# Mutating a nanobody against a DUF4440 protein

The target was a DUF4440 domain-containing protein from Granulicella aggregans.

Target sequence: MATHAYDFQPSAAFIEPIRRSELSDHLLDLETMLFDPSVRRDINTVADLLTDDFREFGSSGRVYTKLDILAELSTEQPAMITLSDFTCDLVSPTVALVTYKSFATLDSRSGSQALRSSLWVLKPGDTRYGIGPREGTWQMQFHQGTRI

Starting nanobody, numbered sequentially along the chain: QVQLVESGGGLVQAGGSLRLSCAASGRTSIIILMGWFRQAPGKEREFVAAIRKRNGKTYYADSVKGRFTISRDNAKNTVYLQMNSLKPEDTAVYYCAANWGYIGAFVNAEYYDYWGQGTQVTVSS

Co-folded model of the target and the binder:
């Protein structure tokens, strides 16, 4: 677990536990954004949601880095993707595992389902003007899809 | 690069109602949550209400629960704040805000990336 560079001891009012349902809603929002074609046309938004060491295991066995993902956005065909069976488990206070099923249609005649998993990590937030530690930004560190 | 434009503010007598609107334009695909803050003279900006774009879940400050209702029209990228049973202490500049990517921060103004110019609401006794 990485330690903060800041020397703050949050008070009890600042150490409210992350509510499981709120984190689950947030990570579902972020997963949904990453599948949204209009978001995927914005390389900076996609880059902000991925860690620098992001990896994806594709269904073919190819490993995709963050740079591979970003480079391929400009030429990908848009797909309509919906998500179901979303679960969110905190592995630690700063690491969440999500799993879900996706359904994707690449054109009017094709569709596929996949079981998906993602590992999300909390990047610590900024401290501004002496305000104590804040909730950070969640980024995806790992993704794998398995066709079914 | 989201622009937020509020409307609907004004002067109203205590017990009255107003409806605020906030229209979003630009890169609206990045919006996950939109909401309202308010700031009275000499006070810090405080959370009022918010609504999630994906599923319409709403959140309210305790001081406005039961009197204010937030709603959305995703096709127009617009949120509304229906303010009923207004009190003089509701007098403030009301700001529309959009949250980008932050969890739990919907009550903390520092984590909202986009802001409107504000609209004045004055509730007279």
């Amino acid at each position: 677990m990485a330690t903060h560079a800041y020397d703050f001891q949050p008070s009890a009012a600042f150490i409210e536990p992350i509510r499981r349902s709120e984190l689950s809603d947030h990570l579902l929002d972020l997963e949904t954004m990453l599948f949204d074609p209009s978001v995927r046309r914005d390389i900076n938004t996609v880059a902000d949601l991925l860690t620098d060491d992001f990896r994806e295991f594709g269904s073919s066995g190819r490993v995709y880095t963050k740079l591979d993902i970003l480079a391929e956005l400009s030429t990908e065909q848009p797909a309509m993707i919906t998500l179901s069976d979303f679960t969110c488990d905190l592995v630690s206070p700063t690491v969440a595992l999500v799993t879900y099923k996706s359904f994707a249609t690449l054109d009017s005649r094709s569709g596929s389902q996949a079981l998906r998993s993602s590992l999300w990590v909390l990047k610590p937030g900024d401290t501004r003007y002496g305000i104590g530690p804040r909730e950070g930004t969640w980024q995806m560190q790992f993704h794998q899809g398995t066709r079914i | 690069q989201v622009q937020l434009v509020e409307s609907g503010g004004g002067l109203v007598q205590a017990g009255g109602s107003l409806r605020l609107s906030c229209a979003a334009s630009g890169r609206t695909s990045i919006i996950i949550l939109m909401g309202w803050f308010r700031q009275a003279p000499g006070k810090e900006r405080e959370f009022v209400a918010a609504i999630r774009k994906r599923n319409g879940k709403t959140y309210y400050a305790d001081s406005v629960k039961g009197r204010f209702t937030i709603s959305r029209d995703n096709a127009k990228n617009t949120v509304y704040l229906q303010m009923n049973s207004l009190k003089p202490e509701d007098t403030a500049v009301y700001y529309c805000a959009a949250n980008w990517g932050y969890i739990g921060a919907f009550v903390n103004a520092e984590y909202y990336d986009y802001w409107g110019q504000g609209t004045q609401v004055t509730v007279s006794s």

The structures here were computed, and every binding outcome is a prediction drawn from them, not a measurement.

1. The binder was changed by R52D and R54S, both in CDR2. R52 had packed against target D25 and formed a salt bridge with D29, while R54 only grazed D29 and T32. What followed for predicted binding was severe impairment. The variant could not be placed reliably. Trading two positive charges for a negative one probably suited this acidic helix poorly.

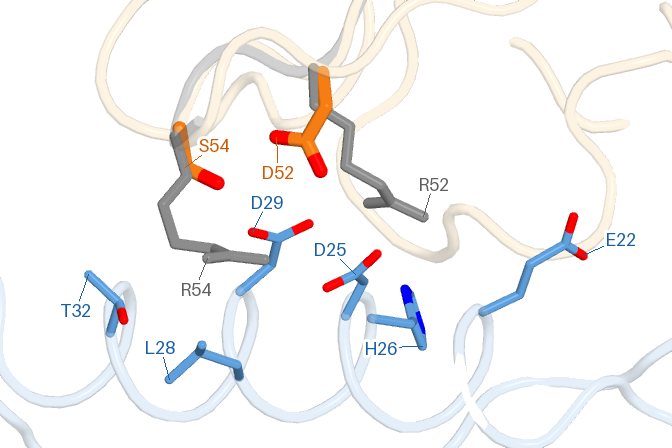
R52D and R54S near target D25 and D29, overlaid on the earlier pose, with old side chains gray, new ones orange and target residues blue. Only one of the repeated predictions is pictured each time, with dashes for its possible hydrogen bonds; the text goes by what most predictions agree on, which may be fewer bonds.

2. Next came L33I in CDR1, where the leucine had no consistent contact, and G104E in CDR3, where the glycine brushed target E135. Introducing them kept predicted affinity about level, and neither was retained. The binder shifted, and its E104 bridged to target R134 but sat beside the like-charged E135. Gains and losses may have cancelled.

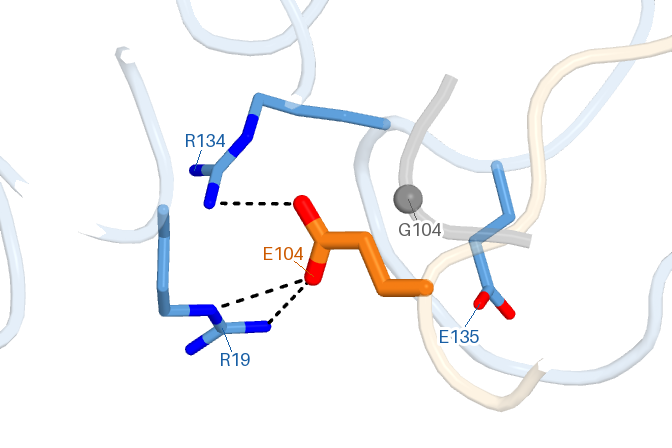
G104E with target R19, R134 and E135.

3. R52K and R54K put lysines in place of the arginine bridging to target D29 and its lightly engaged neighbor. Honestly, this mutant looked like a step backward in the prediction. Again, no reliable pose emerged. Since charge was preserved, arginine's reach or its broad hydrogen-bonding tip may matter at one or both sites.

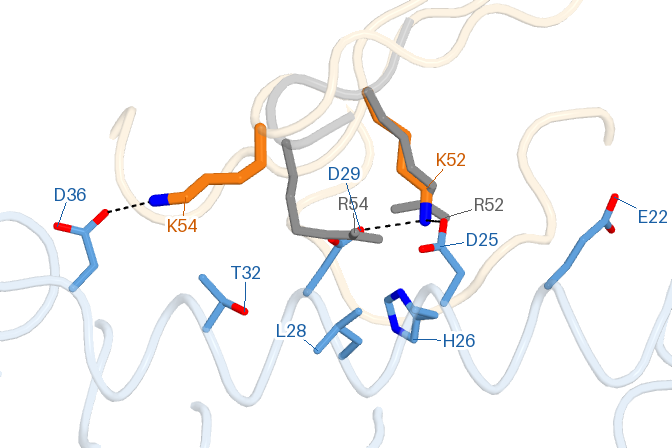
R52K and R54K near target D25, D29 and T32.

4. The binder was changed by Y102K in CDR3, where the tyrosine had rested on target G136. Predicted binding improved, making this the best design so far. The lysine made only light contact, but binder I103 gained packing with target I18 and a backbone hydrogen bond to G136. Losing the ring may have let the loop settle.

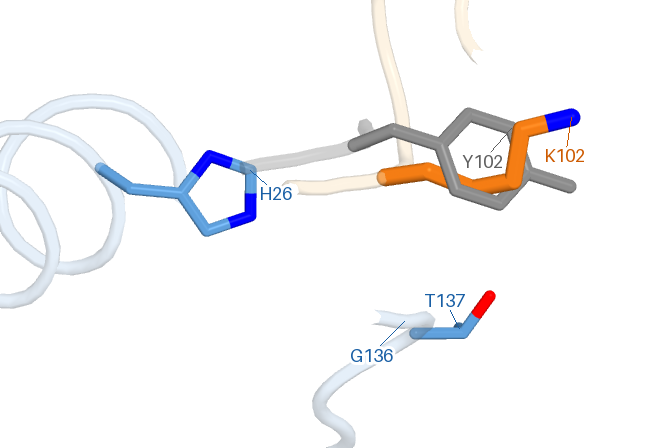
Y102K with target H26, G136 and T137.

5. S29V replaced a CDR1 serine hydrogen-bonded to target S38, and N55Q lengthened a CDR2 residue that skimmed D25. Introducing both raised predicted affinity, and they were carried forward. V29 packed against target S38 and D42, while Q55 lay against L28 and hydrogen-bonded to D29 and the D25 backbone. Binder R54 moved over to target T32 and M33, switching its salt bridge from D25 to D36. Glutamine's extra reach plausibly helped, though neither mutation was tested alone.

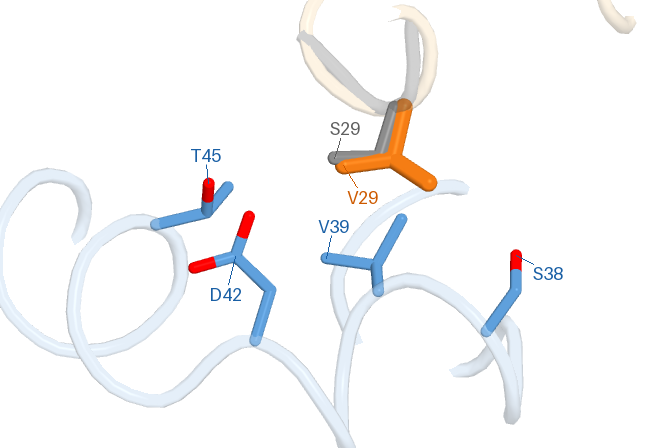
S29V with target S38, V39, D42 and T45, the old binder overlaid on the new pose.

6. R54N removed the arginine now paired with target D36, and A105I enlarged a CDR3 residue lying loosely by E16 and E22. In the model, this looked like a big step backward. The pose shifted, N54 made only glancing contacts, and I105 found no steady partner. The lost salt bridge was a likely contributor, though the bulkier isoleucine could share the blame.

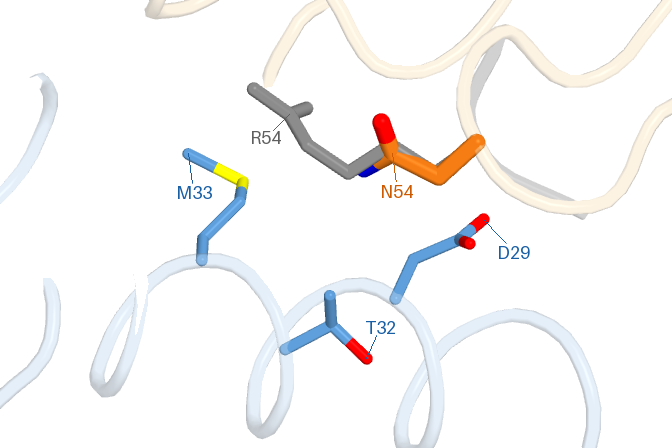
R54N with target D29, T32 and M33, the old binder overlaid on the new pose.

7. The binder was changed by G101N and G104M, at CDR3 glycines that lightly touched the target around H26 and I18, respectively. There was no net effect on predicted binding, so both were dropped. The new side chains hardly engaged the target either, suggesting that they fitted without adding anything.

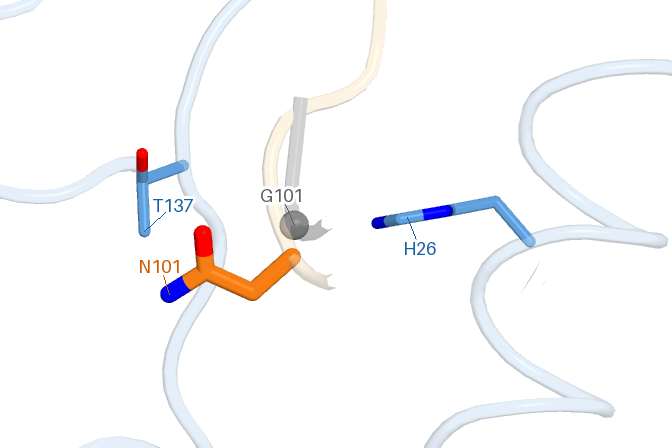
G101N with target H26 and T137.

8. F106Y added a hydroxyl to a CDR3 ring packed against target E22. Introducing it left predicted affinity about the same, and phenylalanine stayed. Tyrosine kept the packing and gained a backbone-mediated hydrogen bond with E22, apparently too little to matter.

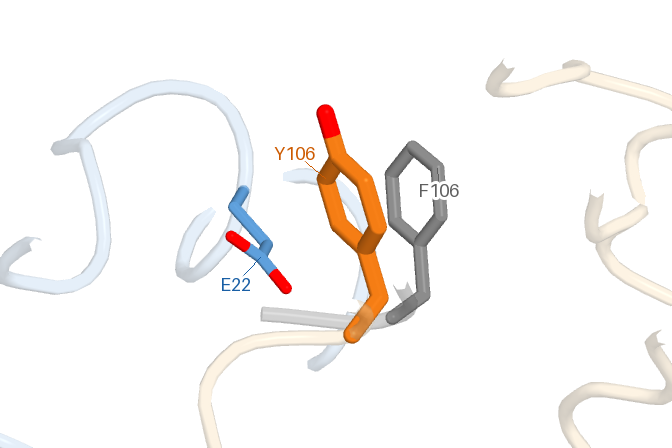
F106Y with target E22.

9. G101L and F106H revisited the glycine near target H26 and the ring against E22. This mutant looked like a predicted improvement and became the best design so far. L101 packed on target T137 and made a backbone-mediated hydrogen bond with H26. H106 hydrogen-bonded to E22 through both side chain and backbone, and binder R52 gained a salt bridge to that glutamate. Leucine may have supplied packing that asparagine had not, and histidine a better acid partner than tyrosine, but their contributions could not be separated.

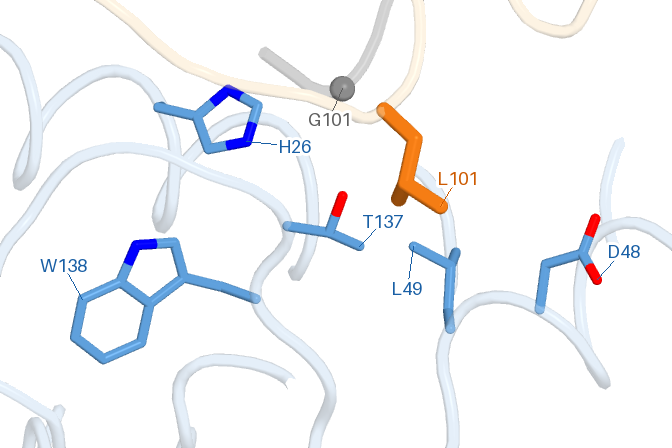
G101L with target H26, L49, T137 and W138.

10. The binder was changed by Y111F, at a CDR3 tyrosine that packed against and hydrogen-bonded to target E135. Predicted binding was essentially unchanged, and tyrosine was kept. Phenylalanine lost the hydrogen bond but packed against both E135 and Y129, so the hydroxyl seemed dispensable.

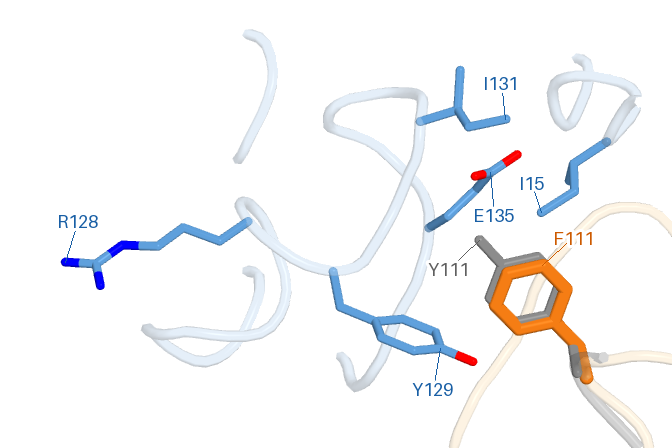
Y111F with target Y129 and E135.

11. I32R replaced a CDR1 isoleucine nestled against target D29, L30 and M33. K102T replaced the lysine, which by now bridged to target D126 and packed on G136. Introducing the pair sharply lowered predicted affinity. R32 gained a salt bridge to target D29 but left L30, T102 lost both lysine contacts, and binder I103 lost its backbone bond to G136. The new charge pair apparently could not make up for those losses.

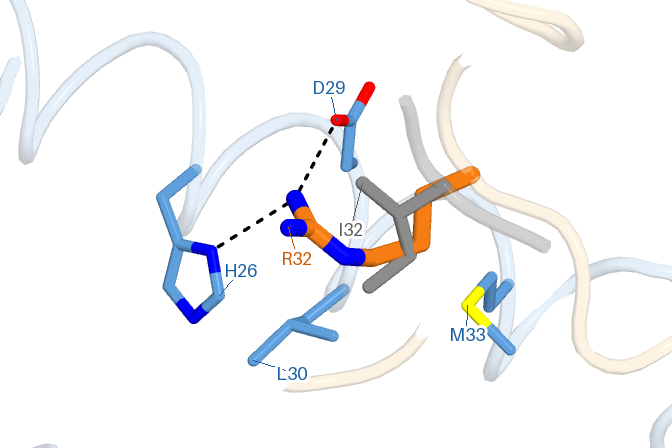
I32R with target H26, D29, L30 and M33.

12. R54K altered the arginine spanning target T32, M33 and D36, while Q55N shortened the glutamine bonded to D25 and D29. Honestly, the modelled mutant looked like a step backward. K54 merely packed against target D29, and N55 bonded only to D25. Both shorter side chains probably lacked the reach to maintain the CDR2 network.

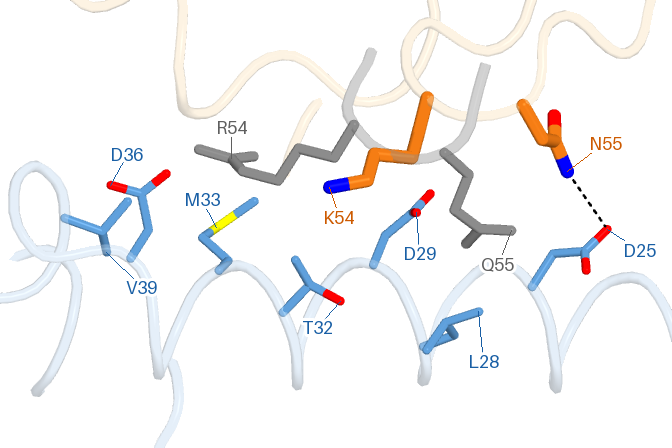
R54K and Q55N with target D25, D29, M33 and D36.

13. The binder was changed by R52T and H106R. R52 had bridged target E22 and D29, and H106 had hydrogen-bonded to E22. What followed was a steep fall in predicted binding. R106 formed a salt bridge with E22, but T52 had no steady contact, and binder Q55 and Y59 lost their bonds to target D25. This suggested that R52 helped organize its neighbors.

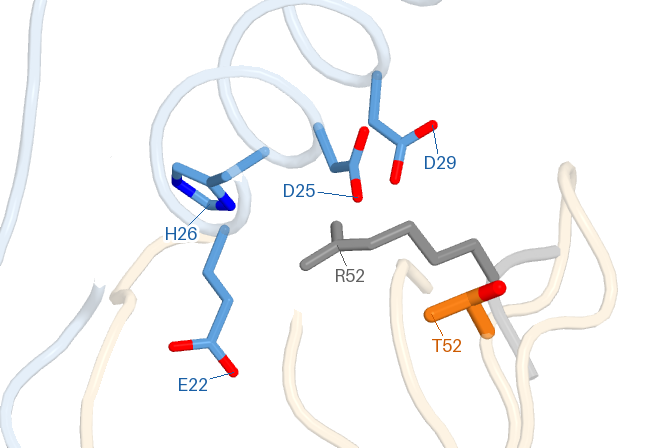
R52T with target E22, D25, H26 and D29.

14. I103L reshaped a residue packed against target I18 and H26 and backbone-bonded to G136. G104D added an acid where glycine had brushed I18, E22 and E135. Introducing them lowered predicted affinity. L103 added packing with target L23 but lost the G136 bond, and binder R52 and H106 each lost a link to E22. Leucine's different branching, or the aspartate's proximity to E22, may have unsettled the loop.

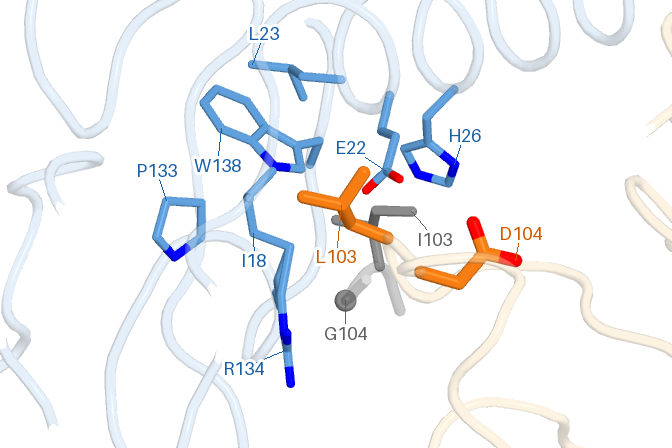
I103L and G104D with target I18, E22, L23 and H26.

15. N108I replaced a CDR3 asparagine hydrogen-bonded to the backbone of target E16. The mutant looked like a setback for predicted binding. Isoleucine packed against target I15 but could not make that bond, and binder V107 lost contact with E16. This spot appeared to prefer a polar partner over extra hydrophobic packing.

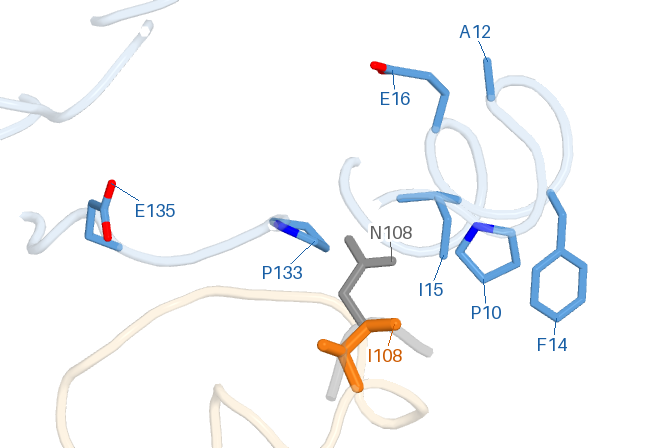
N108I with target I15 and E16.

The best design overall was variant 9, carrying S29V, N55Q, G101L, Y102K and F106H. It had a confidently modelled interface and was predicted to bind far better than the start.

Final sequence: QVQLVESGGGLVQAGGSLRLSCAASGRTVIIILMGWFRQAPGKEREFVAAIRKRQGKTYYADSVKGRFTISRDNAKNTVYLQMNSLKPEDTAVYYCAANWLKIGAHVNAEYYDYWGQGTQVTVSS

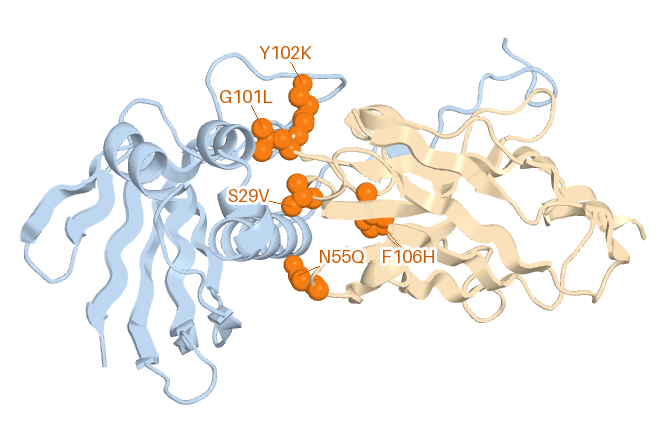
The final complex, with the target pale blue, the binder pale orange and the mutated side chains as orange spheres.

For this target, the predictions favor long, positive or hydrogen-bonding side chains facing the acids E22, D25, D29 and D36. In the binder, that means arginines at 52 and 54, glutamine at 55 and histidine at 106, supported by K57 and Y59. Every variant that replaced either arginine fared worse, although each carried two mutations. Lysine at 102 suits target D126, and asparagine at 108 suits the E16 backbone.

The favored packing comes from binder V29 against target S38 and V39, I32 against L30 and M33, L101 against T137, and I103 against I18 and H26. Binder R27, bridging to target D42, and W100, packed against M33, T45, D48 and L49, also carry the modelled interface but were never varied. Position 111 accepts either tyrosine or phenylalanine, and 104 showed no need for more than glycine.

The predictions argue against shortening the CDR2 side chains, placing an acid near target E22 or D29, and giving up established packing or backbone hydrogen bonds for one new contact.